Student: The target is a porin domain-containing protein from Roseobacteraceae.

Its sequence is: MSAFALLPSAALSDGLFAQLDASRSTTTGVLSVERGNLSYAMSLSGYTGGADLNASLTYKFVLGEAAPVTFRIGPAFQYEGLATPKFGVRVIAEHYRPTTFGHVFLLGEFTSIDTGYFGLLTVGFNEPDIDFEFTVQGDDDGYFDQSIAATYGLPNNATRLRLGYRFQSREVFAGVSLNTF

The starting minibinder is: SDELEIAFTRLIRRLGKNGASDETIAKARIAYLVLPAAGEDDPDEMVEEIEEEIELDDESFREALERALRRR

Co-folded model of the target and the binder:
Amino acid sequence: MSAFALLPSAALSDGLFAQLDASRSTTTGVLSVERGNLSYAMSLSGYTGGADLNASLTYKFVLGEAAPVTFRIGPAFQYEGLATPKFGVRVIAEHYRPTTFGHVFLLGEFTSIDTGYFGLLTVGFNEPDIDFEFTVQGDDDGYFDQSIAATYGLPNNATRLRLGYRFQSREVFAGVSLNTF
Amino acid sequence: SDELEIAFTRLIRRLGKNGASDETIAKARIAYLVLPAAGEDDPDEMVEEIEEEIELDDESFREALERALRRR
């Protein structure tokens, strides 16, 4: 039996994720496209005094059947301050678990670029269609922030409106996401 | 020098990502014009001094920079 027979076909489906968040000091756009086992991701973050562009190409593999964990690994690029190029590796681990009330999603990311890290916990509800997000992120250059957000699903099943708060920067942010997975 | 500019660029990035105000960034840029002109050539010490000075009120900030220039 091939490894393809053990994966649900939706796990190999193409898709697109886009997100835009804005606060008084910072605007961040994210775009991720998955084709087969490859994921192409870009982000642009404009903050007071500068901006960073990030890009990566990662390969996906899934471990486990009852409680699958998705791993992604691949090259990463950062254009720091729109001036200094940096190259490295990005590693992601994620786990999605459906529940009777909705779902739980966990994601952890590490990159060799500036020893960066990102963590996300989402607790999502079917009715009402609201997700709560908790994040932590930082790097080896003294950046650290934590956030909380609530998101609300629109009737088209792909778009969510976002409202959140970043604790260390003490800013409210609002946004929108599009997810076709 | 290149080392000072690299260190300053990373400081500005960290401050901006942490939500620093336009005023704080402007103070940091002013300090970066003054401190190297006053003879500072150690990037780590320059960053530490800028971080201390941007927390000062406007009068104390001005006085600290003037003192640095007089020490030359």

What is the site like?

Tutor: The target's strands and loops present an acidic patch (D52, E80, D114, D139, D140, D141) and the aromatic Y47 and Y143. All structures and outcomes here are computed, not measured. Each design makes swaps in the reference, the best binder so far.

Student: What about R10K/R13N? Binder R10 forms salt bridges with target E80, D114, D140 and D141; R13 pairs with D52, E80, D114 and D139 and lies against Y47.

Tutor: Predicted binding is reduced, and no reliable pose emerges. Lysine and asparagine probably cannot reproduce the arginines' network with the acids.

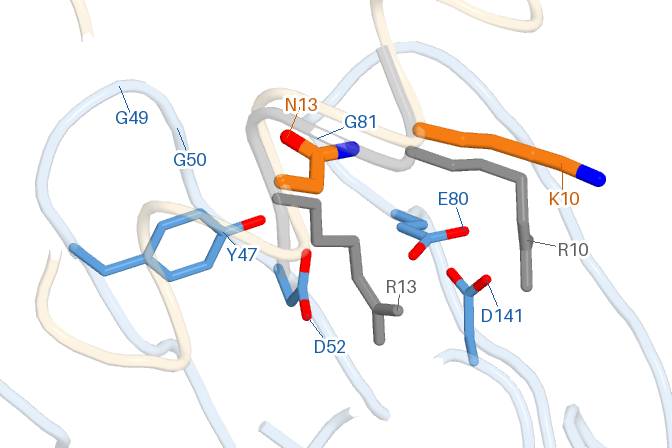
R10K/R13N near target Y47, D52, E80 and D141, with old side chains gray, new ones orange and target residues blue. Each close-up shows one of several predicted models, with close polar atoms joined by dashes; the discussion ignores those that don't recur across predictions.

Student: And R13L/R29F? Binder R13 holds those acids, while R29 grazes target G49.

Tutor: The calculation disfavors it and leaves its placement uncertain. Losing the charge at 13 is a plausible cause, though neither swap is tested alone.

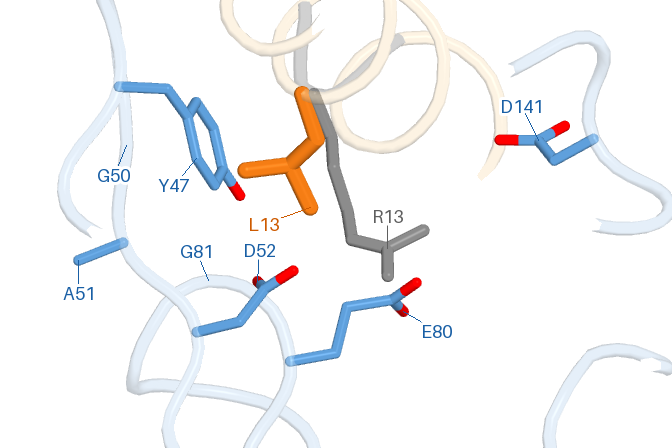
R13L laid onto the earlier pose, near target Y47, D52 and E80.

Student: What does D22E/E53M do? Binder D22 brushes target T48, and E53 has no lasting contact.

Tutor: Computed binding goes up, making this the reference. E22 still only brushes T48 and M53 makes no steady contact, so the contacts don't explain the gain.

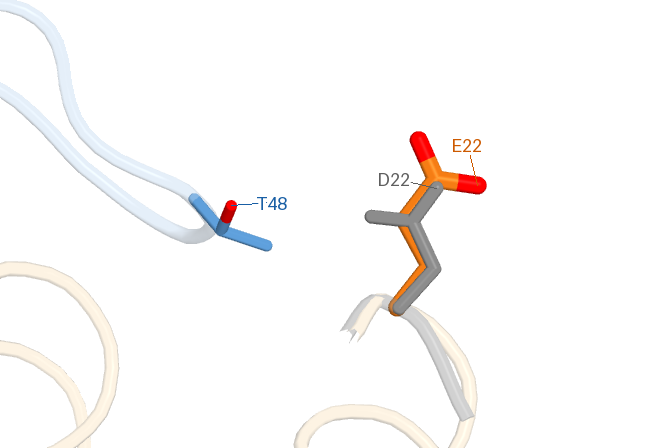
D22E beside target T48.

Student: How about G16Y/S21D? Binder G16 lightly touches target S25, T26, Y47 and T48; S21, in a loop, skims T48.

Tutor: It is predicted to bind far more weakly, with no dependable pose. Tyrosine may not fit where glycine lets the first helix approach the target.

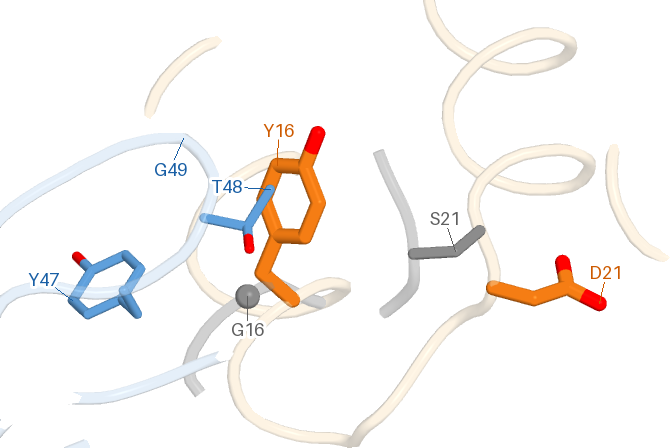
G16Y/S21D near target Y47, T48 and G49.

Student: And I25S/R29N, in the second helix? Binder I25 rests on target T48, and R29 grazes G49.

Tutor: Computed binding goes down, and the binder's position is unclear. Small, polar serine may give up useful packing against T48.

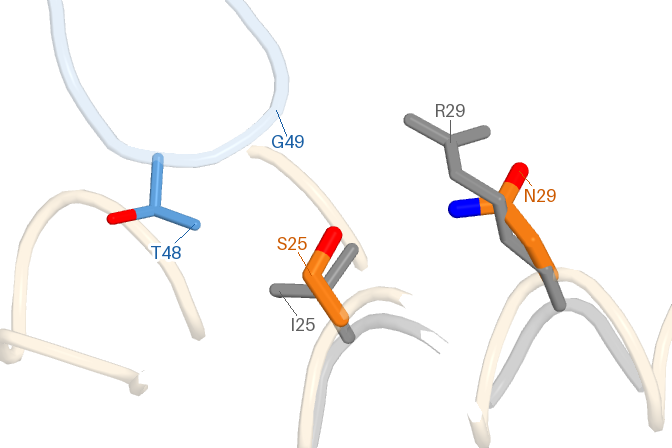
I25S/R29N beside target T48 and G49.

Student: What happens with R10H/G16R? Binder R10 engages the acidic patch, and G16 sits close to target Y47.

Tutor: Predicted binding is greatly reduced, without a trustworthy pose. Mostly neutral histidine probably loses salt bridges, and arginine may crowd position 16.

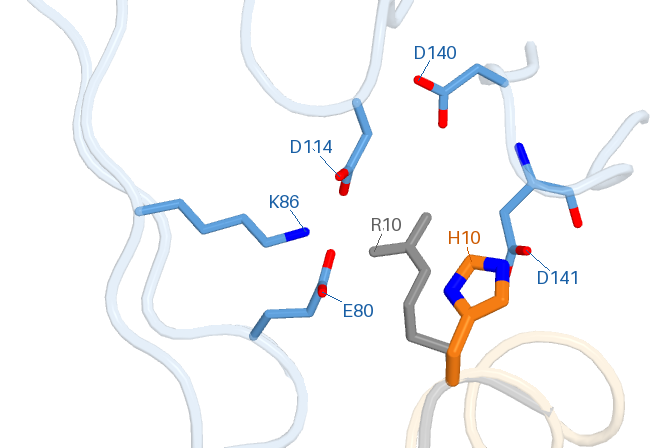
R10H laid onto the earlier pose, near target E80, D114, D140 and D141.

Student: And R14Y/G16Q? Alongside that same glycine, this replaces binder R14, which lies against target D141 and G142, with a salt bridge to D141 and a hydrogen bond to its backbone.

Tutor: The calculation strongly disfavors it and cannot place it reliably. Tyrosine cannot form that salt bridge. All three G16 replacements accompany large losses, suggesting limited room, though each has a partner swap.

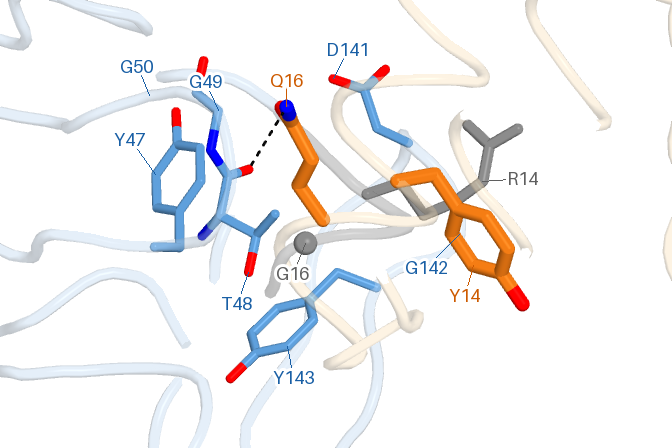
R14Y/G16Q near target Y47, T48, D141 and G142.

Student: What about K17Y/I25V? Binder K17 lies against target Y47 and Y143, and I25 against T48.

Tutor: It is predicted to bind far more tightly and becomes the reference. Y17 nestles among target T26, S45, Y47, D52 and Y143 and hydrogen-bonds to D52, while V25 keeps T48. Binder T9 and R10 gain packing on target E80, and R10 on D114, although the salt bridges from R10 to D141 and R13 to D114 disappear. A ring with a polar tip seems to suit this spot, but V25 may contribute.

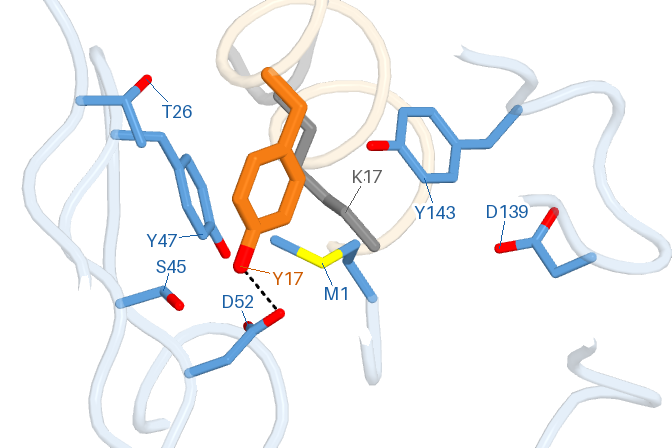
K17Y among target T26, S45, Y47, D52 and Y143.

Student: And I6D/L35F? Binder I6 rests on target T84; L35 has no regular contact.

Tutor: Predicted binding is essentially unchanged, so the reference stays. D6 pairs with target K86 but approaches the like-charged E80, and binder R10 loses its E80 packing. These effects may cancel. F35 makes no steady contact.

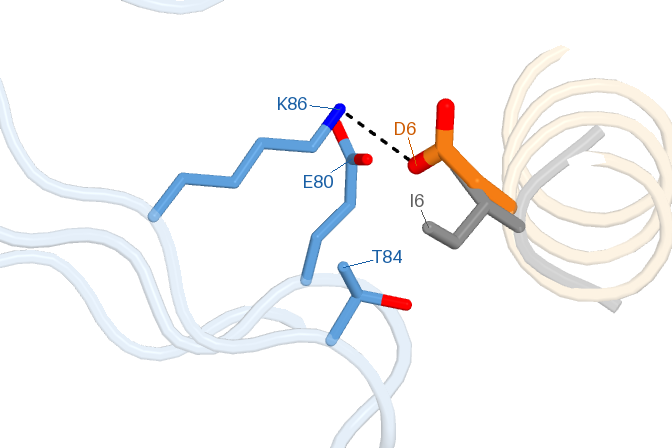
I6D near target E80, T84 and K86.

Student: How does T9M/L11H fare? Binder T9 sits against target E80, and L11 brushes D141.

Tutor: Computed binding goes down sharply. M9 only skims target G81 and A83, H11 still brushes D141, and binder R10 also stops packing on E80. The longer methionine may not fit against E80 as threonine does.

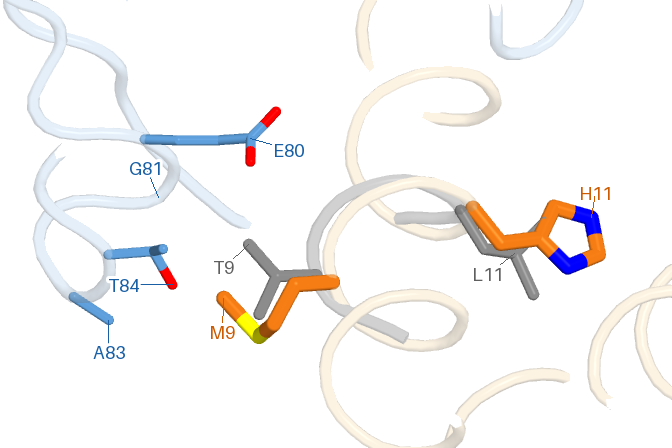
T9M/L11H with target E80, G81, A83 and T84.

Student: And Y17L/P36V? Binder Y17 lies among target T26, S45, Y47 and Y143 and hydrogen-bonds to D52; P36 has no lasting contact.

Tutor: It is strongly disfavored by the calculation, with no reliable pose. Leucine lacks both the ring and the hydroxyl, a likely cause, though replacing the proline could also reshape the second helix.

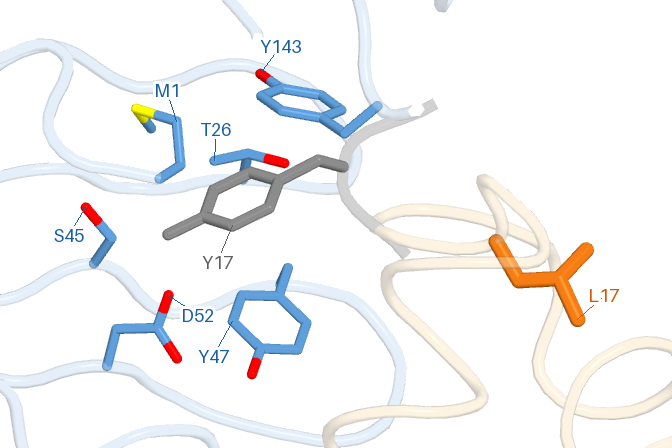
Y17L laid onto the earlier pose, near target T26, S45, Y47, D52 and Y143.

Student: What of N18Y/E22L? In the reference, binder N18 leans on target Y143, and E22 on T48.

Tutor: It is predicted to bind more weakly. Both contacts persist, Y18 hydrogen-bonds to the target's F144 backbone, and the binder's A20 backbone bonds to T48. However, binder T9 and R14 lose packing on target E80 and G142 respectively, which may outweigh the new bonds.

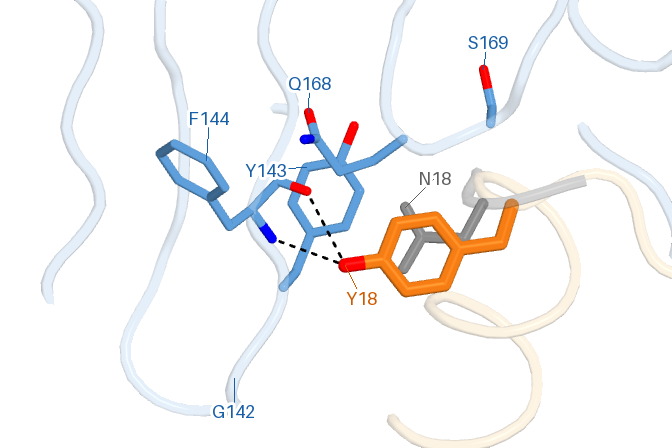
N18Y near target G142, Y143 and F144.

Student: How about T9E/E22F? Binder T9 rests on target E80, and E22 on T48.

Tutor: Predicted binding is greatly reduced. F22 keeps T48, but E9 has no steady contact. Binder R10 gains a salt bridge to target D141 while losing one to D139 and its packing on E80 and D114. The acidic patch probably repels the new glutamate.

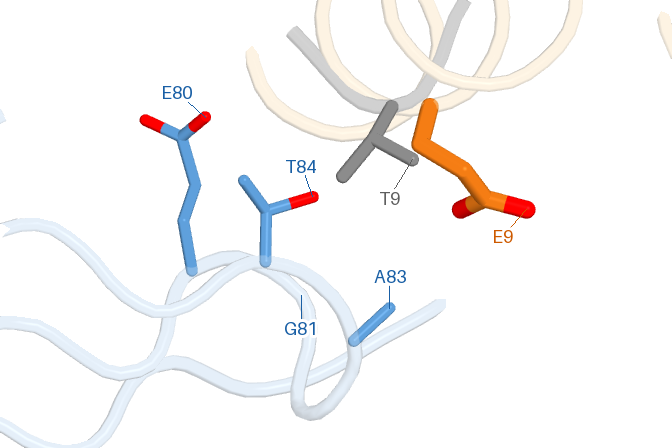
T9E near target E80, G81, A83 and T84.

Student: And R10N/N18Y? Binder R10 pairs with target D114, D139 and D140, and N18 leans on Y143.

Tutor: Computed binding goes down steeply. N10 contacts only target D141, with a hydrogen bond, and Y18 again bonds to the F144 backbone. Binder R13 trades target D139 for D114, and binder T9 loses its E80 packing. Short, neutral asparagine likely cannot replace arginine here, though Y18 may share the blame.

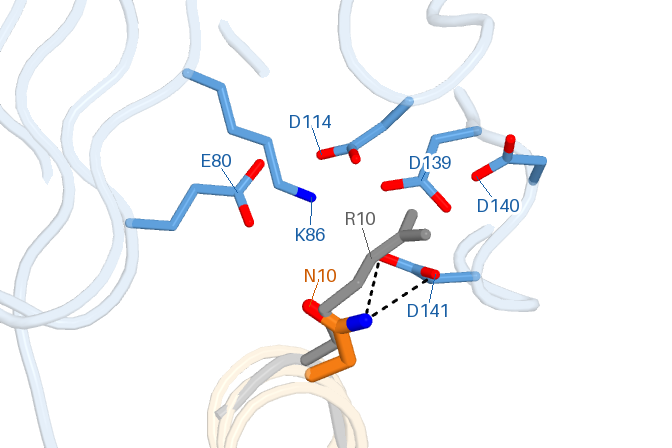
R10N near target D114, D139, D140 and D141.

Student: What about I6D/L69A? Binder I6 rests on target T84, while L69, in the fourth helix, has no regular contact.

Tutor: Predicted binding is improved, and this becomes the reference. D6 again pairs with target K86 near E80. Binder Y17 gains a backbone hydrogen bond to target R166, while binder R10 and N18 lose packing on E80 and Y143 respectively. Since I6D gives no gain alongside L35F, the partner swaps seem to matter, though the contacts don't show how.

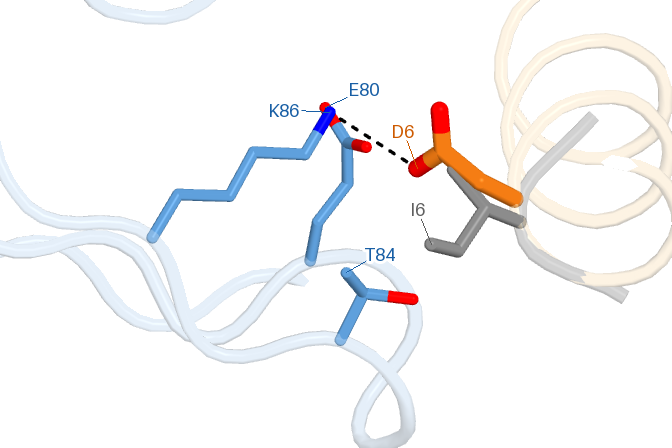
I6D near target E80, T84 and K86.

Student: Which design is best overall?

Tutor: That one, carrying I6D/K17Y/D22E/I25V/E53M/L69A. It is predicted to bind far more tightly than the start, with a confidently modelled interface.

Its sequence is: SDELEDAFTRLIRRLGYNGASEETVAKARIAYLVLPAAGEDDPDEMVEEIEEMIELDDESFREALERAARRR

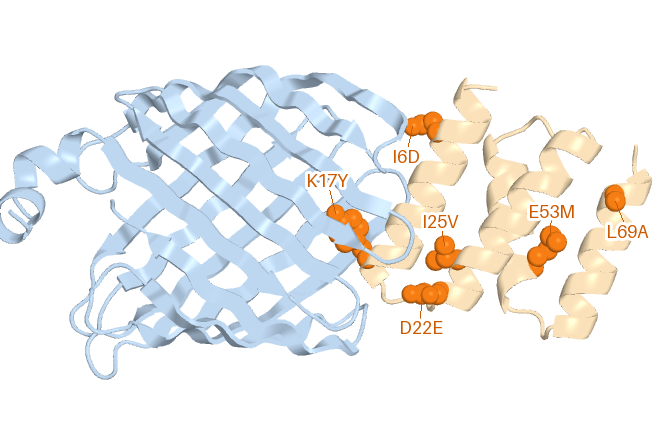
The final complex, with the target pale blue, the binder pale orange and side chains that differ from the start as orange spheres.

Student: So what does this target want from a binder?

Tutor: The predictions favor a first helix with arginines at 10, 13 and 14 facing the acidic patch, and tyrosine at 17 against target Y47 and Y143, bonding to D52. They also favor keeping threonine at binder position 9, glycine at 16, and a branched hydrophobic residue at 25 against target T48. Aspartate at 6 is tolerated beside target K86. Because the swaps come in pairs, individual roles remain inferences, but the predictions argue against removing those arginines, adding bulk at 16, using leucine at 17, or placing methionine or glutamate at 9.